The target is a transposase IS200-like domain-containing protein.

Target sequence: MYEKFKNKFRIQTSRLQNYDYSQNGMYFVTICTKNREEFFGEIVDGKMIFNEIGKIVKEEWSQTPIIRQDIILDEWTIMPNHLHGIIEIKNELTRDDILTCRDALQCVSTDVNQYKNKFGPQRNNLSSIIRGFKGATTKRCHMCNLNFTWQSRFYDHVIRNNKSLNKIREYIQTNPEAWERDRNNLENLWI

Starting minibinder sequence: QFDFDFSFGFSDDGFKDNIQDALFIFQVFLPIFGGEDYEYIVERFMEYAKDNPELRRKMEKILEQ

Co-folded model of the target and the binder:
């Protein structure tokens, strides 16, 4: 069972944007800056001190559940060169969604783009959430003449049970205090 | 069943070419997913590192701690 689940989990990758129930869940995400450059500020005595770019990132991240319905932010932290967060996606599929899809098929020959804008792009999936956040952050940085670049893509893990959830929450909460130790350990591997 | 393409970012061949990113993510996942998932995480990272002896040695150093 576990090994079949691991293999199936690794083989099954992307899903269509419109599969709401396949996209629901709790996700641990790690989003890194280009080359792990410390764009967001510095850690002083175990506390993150945000610079101007870091403040933009914090604001845009915090806007996610305000802009998008059915998104909840659990624990998160912003470090000098990366962000860790837990996102809960709770999209709902109703009979109205089913009827709308049928009506959209009937209207395809007339105005597909106008109809799509009412229903399609507003549904949440992890990739669109993160892409929107990264794009908005970059746009604001450029408008302020701040040089900033994300690492492409991001890293995620589906949280499957409360034990894992609590372990990830604790990791996120203690990450600022562990910053210097973890950074030094990684640098020592390059000697 | 989980059908997400970004779970564990090991499907991105970029890890093989970016040792620092791979080590960073390895160090993030290892302390979180001990117990039942520990061997799985180690096996997956070692498979991605199989053609990169430098990455493999550095991962082994982490495991020795």
């Amino acid at each position: 069972m576990y090994e079949k689940f691991k293999n199936k989990f690794r083989i099954q990758t992307s899903r269509l944007q419109n599969y709401d129930y396949s996209q629901n869940g709790m996700y641990f995400v790690t989003i890194c800056t280009k080359n792990r450059e410390e764009f967001f500020g510095e850690i002083v005595d175990g506390k993150m001190i945000f610079n101007e770019i870091g403040k933009i990132v914090k604001e845009e991240w915090s806007q996610t559940p305000i802009i998008r319905q059915d998104i909840i932010l659990d624990e998160w932290t912003i470090m000098p060169n990366h962000l860790h967060g837990i996102i809960e996606i709770k999209n709902e599929l109703t009979r109205d969604d089913i009827l709308t899809c049928r009506d959209a098929l009937q209207c395809v020959s007339t105005d597909v783009n106008q109809y799509k804008n009412k229903f399609g792009p507003q549904r949440n999936n992890l990739s669109s959430i993160i892409r929107g956040f990264k794009g908005a952050t970059t746009k604001r940085c450029h408008m302020c003449n701040l040089n900033f670049t994300w690492q492409s893509r991001f890293y995620d893990h589906v949280i499957r049970n409360n034990k894992s959830l609590n372990k990830i929450r604790e990791y996120i909460q203690t990450n600022p205090e562990a910053w210097e130790r973890d950074r030094n350990n990684l640098e020592n591997l390059w000697i | 069943q989980f059908d997400f393409d970004f779970s564990f970012g090991f499907s991105d061949d970029g890890f093989k070419d970016n040792i620092q990113d791979a080590l960073f993510i390895f160090q993030v996942f290892l302390p979180i997913f001990g117990g039942e998932d520990y061997e799985y995480i180690v096996e997956r990272f070692m498979e991605y590192a199989k053609d990169n002896p430098e990455l493999r040695r550095k991962m082994e150093k982490i495991l020795e701690q």

All structures and outcomes here are computed predictions, and none has been tested by experiment.

What happens when the starting binder receives D5→A/F33→V/D37→R? Its F33, on helix 2, rests against target H157 and I168, while its loop residues D5 and D37 have no lasting contact.

The calculation disfavors this trial and cannot place the variant reliably. Valine may be too short to fill the space of the phenyl ring, though the charge changes could also matter.

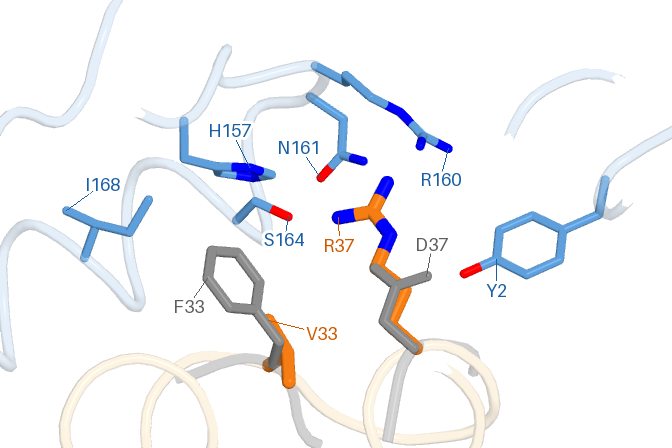
Binder edits D37→R/F33→V near target H157, R160 and I168, with old side chains in gray, new ones in orange and target residues in blue. Here and below, any dashes link polar atoms that lie close in one sampled model; the discussion ignores those that don't recur across predictions.

How does F4→W/D5→S/I32→E fare? Binder F4 and D5 have no steady partners, but I32 sits among target F28, I168 and Y171.

This variant is expected to be a weaker binder than the start, and its placement is uncertain. A plausible cause is the cost of putting a charged glutamate among hydrophobic side chains.

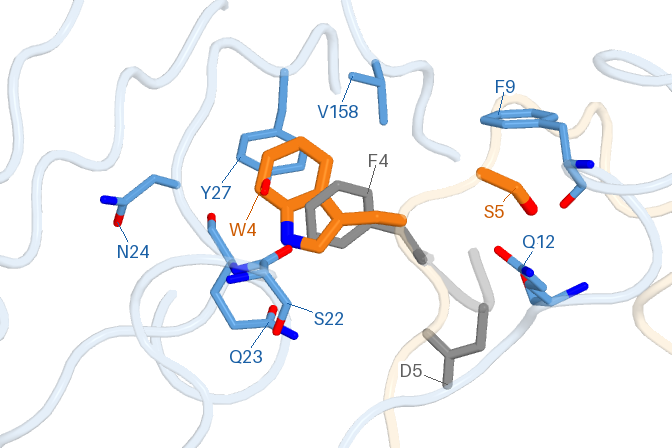
Binder edits F4→W/D5→S, overlaid on the earlier pose near target F9, Q12 and Y27.

What about D3→T/F4→L/R44→D? Binder D3 grazes target Q12, and neither F4 nor R44 of the binder stays in touch with the target.

The trial is disfavored relative to the start, with no dependable model of the complex. The old contacts do not explain why.

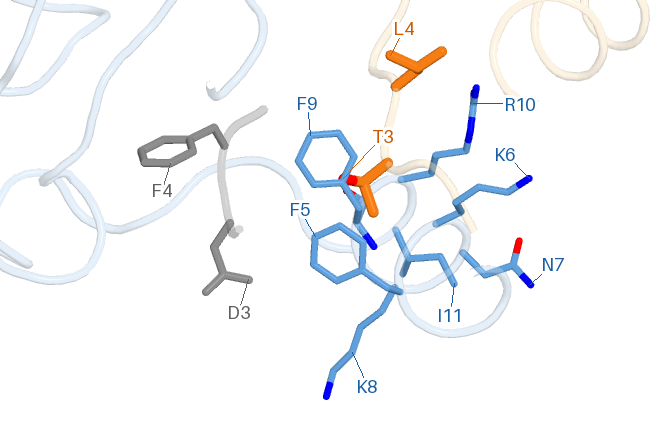
Binder edits D3→T/F4→L, overlaid on the earlier pose near target F5, F9 and R10.

What do the two tyrosines of F2→Y/S7→Y do? Binder F2 brushes target F9, and binder S7 lies lightly along the target strand at D156, H157 and V158.

Weaker binding is expected, and the variant finds no clear position. Tyrosine may be too bulky where serine approaches the strand. The starting design remains the current lead.

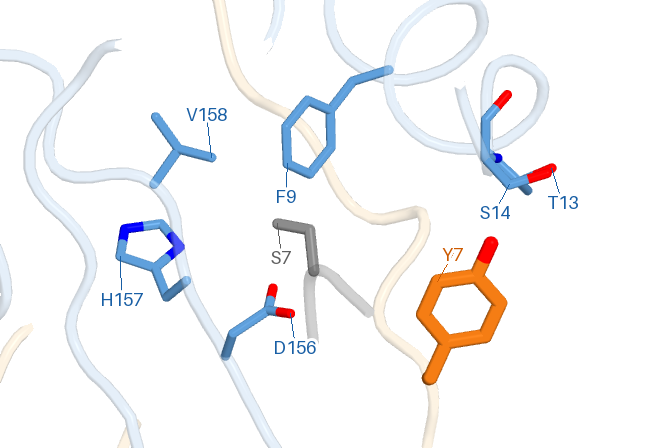
Binder edit S7→Y, overlaid on the earlier pose beside target D156, H157 and V158.

How does F29→Y/K58→M compare? Binder F29 leans on target H157. Binder K58, on helix 4, lies against target L189 and W190 and hydrogen-bonds to the L189 backbone.

The calculation favors this pair, and it becomes the current lead. The binder shifts, bringing its Y29 against target F28 and its F8 against target Y155. M58 keeps both of the lysine's neighbors but cannot form its hydrogen bond. The new aromatic packing may outweigh that loss, although neither edit is tested alone.

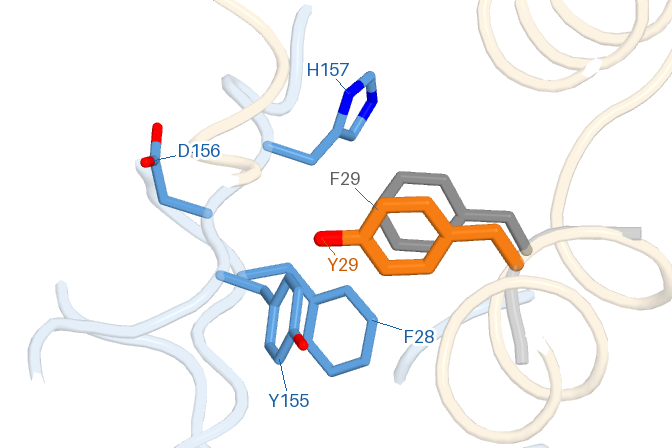
Binder edit F29→Y with target F28, Y155 and H157.

What follows from D3→L/P31→N/M58→K? In the current lead, D3 skims target L16, H157, V158 and R160, P31 just reaches target Y171, and M58 rests on target L189 and W190.

The result is expected to be a much stronger binder, and all three edits carry forward. N31 settles against target Y171, K58 regains its bond to the target L189 backbone, and L3 only grazes target N161. In the adjusted pose, binder D21 hydrogen-bonds to target Y155 and binder L23 meets target W190. Proline lacks the backbone NH that a helix uses, so replacing it may relax helix 2, and the restored lysine bond may also help.

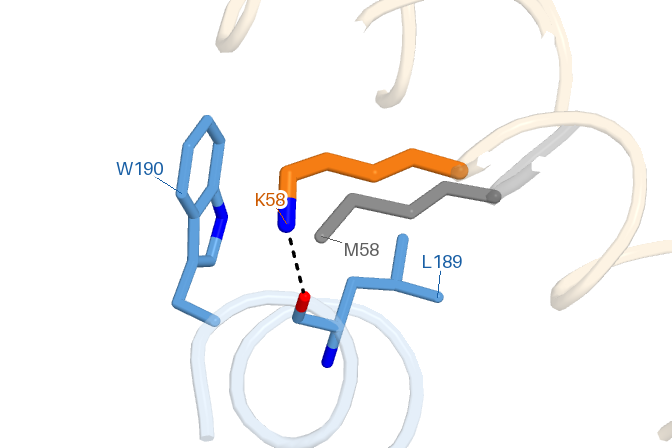
Binder edit M58→K with target L189 and W190.

Where does F24→E/Y29→L/K58→L leave the design? Binder F24 nestles among target T30, C32, R36, H82 and L186. Y29 now touches target F28 and hydrogen-bonds to target H157, while K58 engages target L189 and W190.

It is strongly disfavored by the calculation, and no reliable pose emerges. The edits remove two aromatic rings and two hydrogen-bonding groups at once. Putting a charge in the place of the well-surrounded F24 is probably costly, but its share cannot be separated.

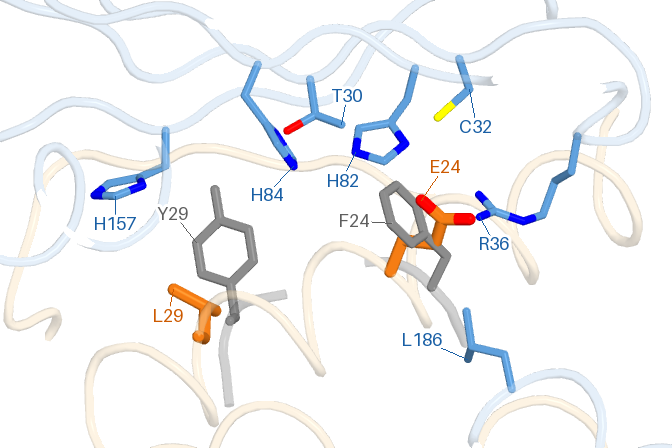
Binder edits F24→E/Y29→L, overlaid on the earlier pose near target C32, R36, H82 and H157.

What is the effect of D21→S/N31→F? Binder D21 sits against target C32 and Y155, hydrogen-bonding to the latter, and binder N31 touches target Y171.

The prediction is for a weaker binder than the current lead. S21 still touches target Y155 but bonds to target Q151 instead, and F31 stays on target Y171. As the binder moves, its I19 and L23 leave target W190 and its F24 leaves target T30, which suggests that helix 2 is less well seated.

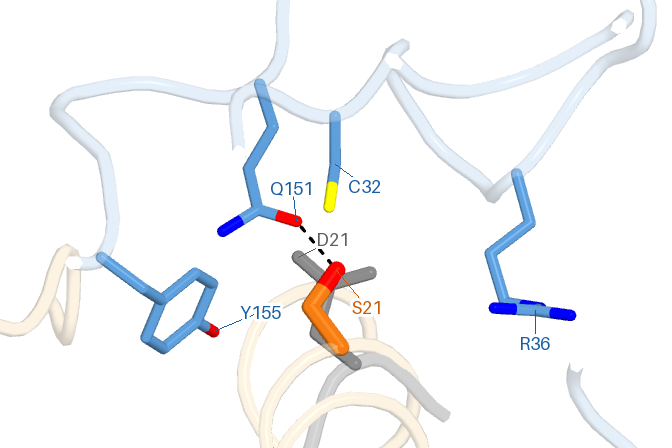
Binder edit D21→S with target C32, Q151 and Y155.

Does K58→R/Q65→S make a difference? Binder K58 bonds to the backbone of target L189 and lies on target W190. The binder's terminal Q65 touches target N185 and bonds to its backbone.

The calculation disfavors the pair. Arginine reproduces the lysine's contacts, but S65 has no steady partner, and the shifted binder loses the bond from its Q27 to the target D182 backbone. Serine may be too short to secure this edge of the interface.

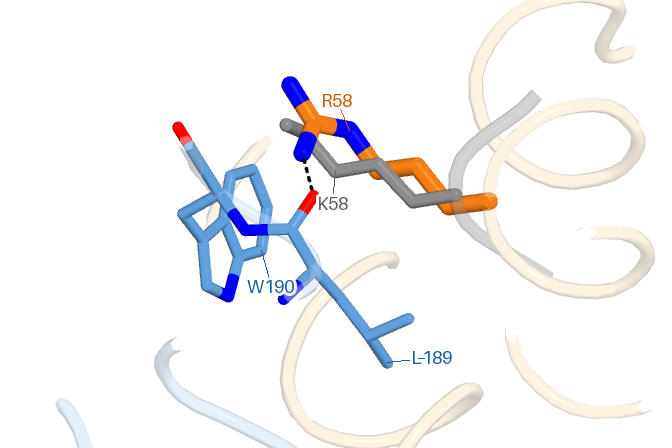
Binder edit K58→R with target L189 and W190.

How do the two serines of N18→S/Y29→S work out? Binder N18 brushes target Q151, while Y29 spans target F28 and H157 and hydrogen-bonds to the histidine.

This design is expected to bind more weakly. Neither serine keeps hold of the target, although binder D17 finds target N35 in the altered pose. The likely loss is at position 29, where serine offers a hydroxyl without the ring's reach or surface.

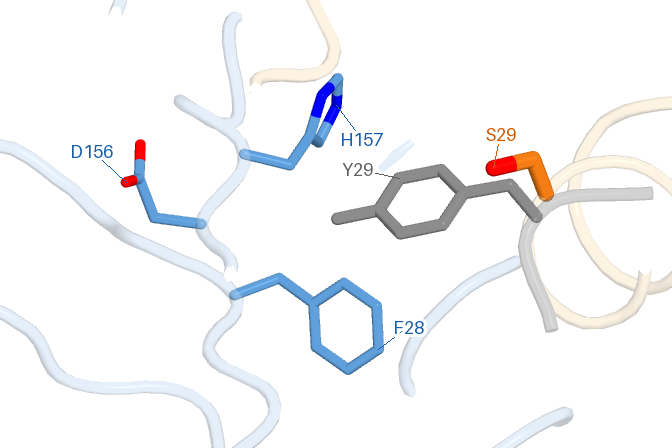
Binder edit Y29→S with target F28, D156 and H157.

What comes of D5→P/G14→Q/E36→D? Binder D5 grazes target R160, and G14, on helix 1, scarcely meets target R153 and Y155. Binder E36 forms salt bridges with target K163 and K167.

The trial is favored by the calculation and becomes the current lead. Q14 lies along target R153 and Y155 and hydrogen-bonds to the target F154 backbone. D36 keeps both salt bridges, and P5 has no steady contact. A shift brings binder F6 onto target H157 and binder S7 onto target V158, while binder D21 loses its bond to target Y155. Glutamine plausibly fills space that glycine leaves empty, and proline may stiffen the loop.

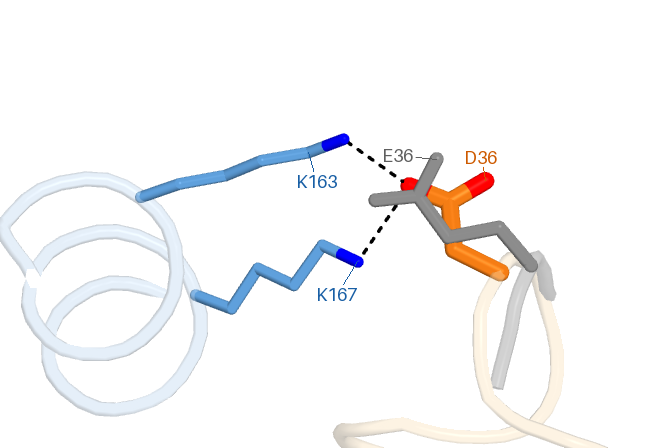
Binder edit E36→D with target K163 and K167.

How does the calculation treat L3→Y/F8→P/Y29→N? Binder L3 lightly touches target F5. Binder F8 and Y29 both press on target H157, with Y29 also bonding to it and reaching target F28.

It disfavors the variant. Y3 gains target V158, but P8 and N29 have no lasting partners. Binder F6 leaves target H157, and binder S7 loses its packing and backbone hydrogen bond with target V158. Removing two rings around the histidine probably loosens the loop from the target strand.

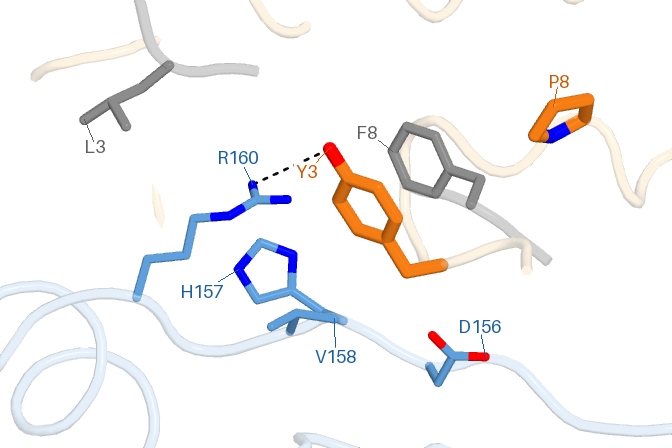
Binder edits L3→Y/F8→P near target H157 and V158, with the old binder overlaid on the new pose.

And F2→L/F8→I/K58→R? Binder F2 skims target F5, binder F8 rests on target H157, and binder K58 holds target L189 and W190.

A weaker binder is expected. R58 preserves the lysine's contacts, L2 has no steady partner, and I8 merely brushes target D156. Binder S7 loses its hold on target V158 and R160. Branched isoleucine may be a poor substitute for a flat ring against histidine, even though both are hydrophobic.

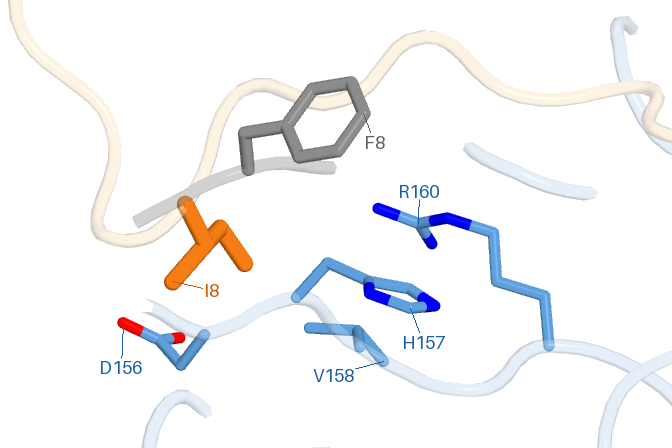
Binder edit F8→I with target D156, H157, V158 and R160.

What does I19→V/Y29→L change? Binder I19 lies against target W190, and Y29 makes its contacts with target F28 and H157.

The current lead is favored over this variant. V19 still reaches target W190, but L29 makes no stable contact, and binder F6 and S7 slip off target H157 and V158. As with serine and asparagine at position 29, the pattern suggests that an aromatic ring is needed to span the gap.

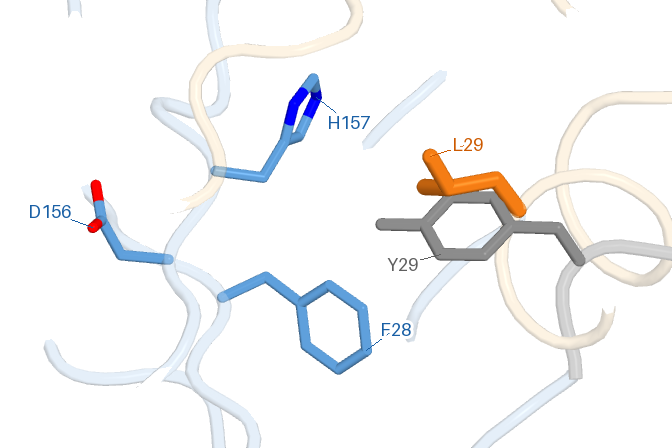
Binder edit Y29→L with target F28, D156 and H157.

How does Q14→G/L23→A/Q27→M turn out? Binder Q14 engages target R153, F154 and Y155, and L23 covers target L189 and W190. Binder Q27 touches target D182 and L186 and bonds to the D182 backbone.

Binding is expected to weaken. G14 and A23 make only glancing contacts, while M27 keeps the packing without the hydrogen bond. Binder D21 gains bonds to target Q151 and Y155, but binder S7 and Q20 lose contacts. The gains apparently cannot make up for the lost side-chain surface and bonds to the target backbone.

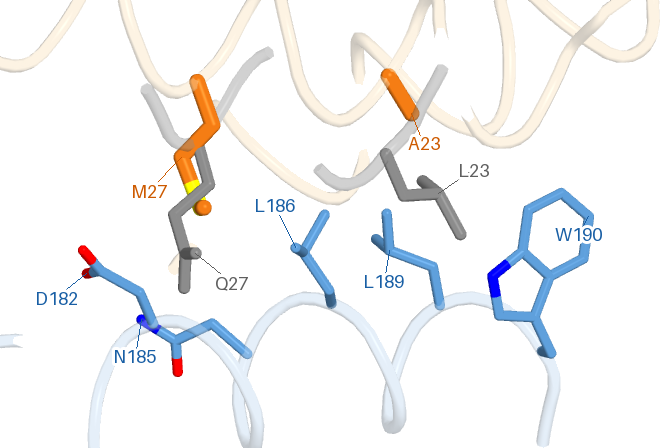
Binder edits Q27→M/L23→A with target D182, L186, L189 and W190.

What happens with F8→I/G9→D/F24→S? Binder F8 sits on target H157, G9 pairs backbone to backbone with target D156, and F24 occupies the site lined by target T30, C32, R36, H82 and L186.

The combination is disfavored by the calculation. I8 and D9 have no steady contacts, and binder S7 parts from target V158. In the shifted pose, S24 bonds to target R36 and the target L189 backbone and touches target I191. These and other new contacts seem a poor exchange for the ring's packing and the pairing along the strand.

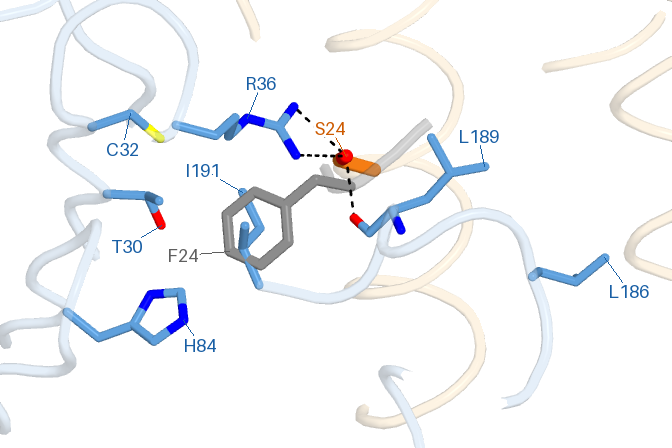
Binder edit F24→S with target C32, R36, L189 and I191.

What is predicted for F2→P/Q14→L/N31→R? Binder F2 grazes target F5, Q14 lies on target R153 and Y155 while bonding to the target F154 backbone, and N31 meets target Y171.

The variant is expected to be a weaker binder. P2 has no lasting contact, L14 keeps the packing but not the bond, and binder S7 lets go of target V158 and R160. R31 stays on target Y171 and forms a salt bridge with target D182, yet also approaches the positive target R181. Repulsion there and the lost hydrogen bonds may outweigh the new bridge.

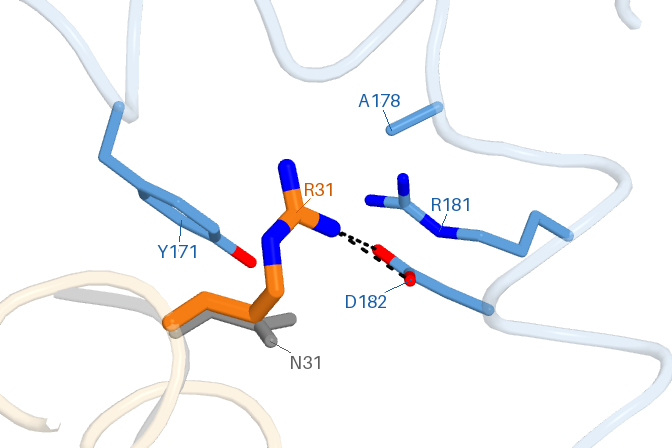
Binder edit N31→R with target Y171, R181 and D182.

How does I32→E/K58→W compare with the current lead? Binder I32 is tucked among target F28, K167, I168 and Y171, and K58 lies on target W190 while bonding to the target L189 backbone.

The calculation strongly disfavors it and gives no trustworthy pose. As in the earlier trial with E32, a charge probably suits this largely hydrophobic patch poorly, despite the nearby target K167. The bulky tryptophan may add to the trouble.

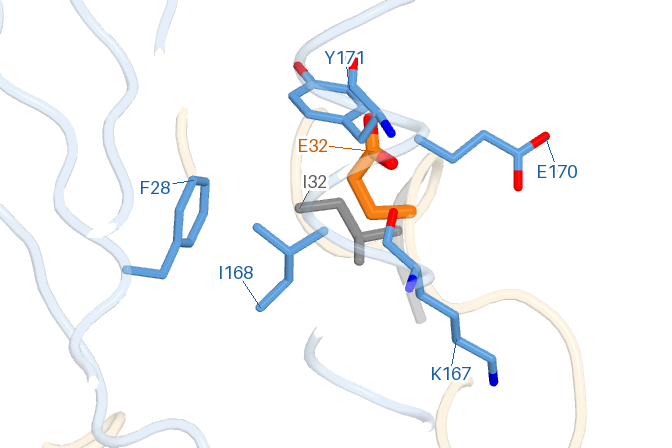
Binder edit I32→E, overlaid on the earlier pose near target F28, K167, I168 and Y171.

Which design comes out best overall?

It is the one carrying D3→L/D5→P/G14→Q/F29→Y/P31→N/E36→D, with the original lysine back at position 58. Its interface is modelled with confidence, and it is expected to be a much stronger binder than the start.

Final sequence: QFLFPFSFGFSDDQFKDNIQDALFIFQVYLNIFGGDDYEYIVERFMEYAKDNPELRRKMEKILEQ

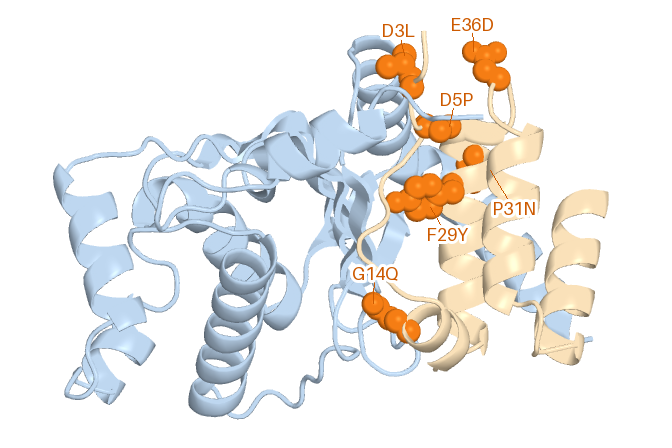
The whole final complex, with the target in pale blue, the binder in pale orange and side chains that differ from the start as orange spheres.

What, then, does this target want from a binder?

Because every trial combines edits, preferences at single positions are inferences. The predictions favor a largely hydrophobic face on binder helix 2. F24 fills the site around target C32 and H82, I25 meets target T30 and Y155, and I19 and L23 cover target W190. V28, I32 and F33 spread over the patch around target F28, I168 and Y171. Binder position 29 does best with tyrosine, which offers both a ring and a hydrogen bond to target H157, and position 31 does best with a small, neutral asparagine.

Around that core, the predictions favor a binder loop whose S7 and G9 pair with the backbone of target V158 and D156, with aromatic F6 and F8 against target H157. They also favor long polar side chains that reach the target backbone, namely binder Q14, Q27, K58 and Q65. An acidic residue at binder position 36 complements target K163 and K167.

The disfavored designs suggest what to avoid in the binder: negative charge at 24 or 32, loss of the rings at 8, 24, 29 or 33, larger residues at 7 or 9, and arginine at 31 beside target R181. In these predictions, a new hydrogen bond or salt bridge does not tend to pay off when the aromatic packing or strand pairing is lost along the way.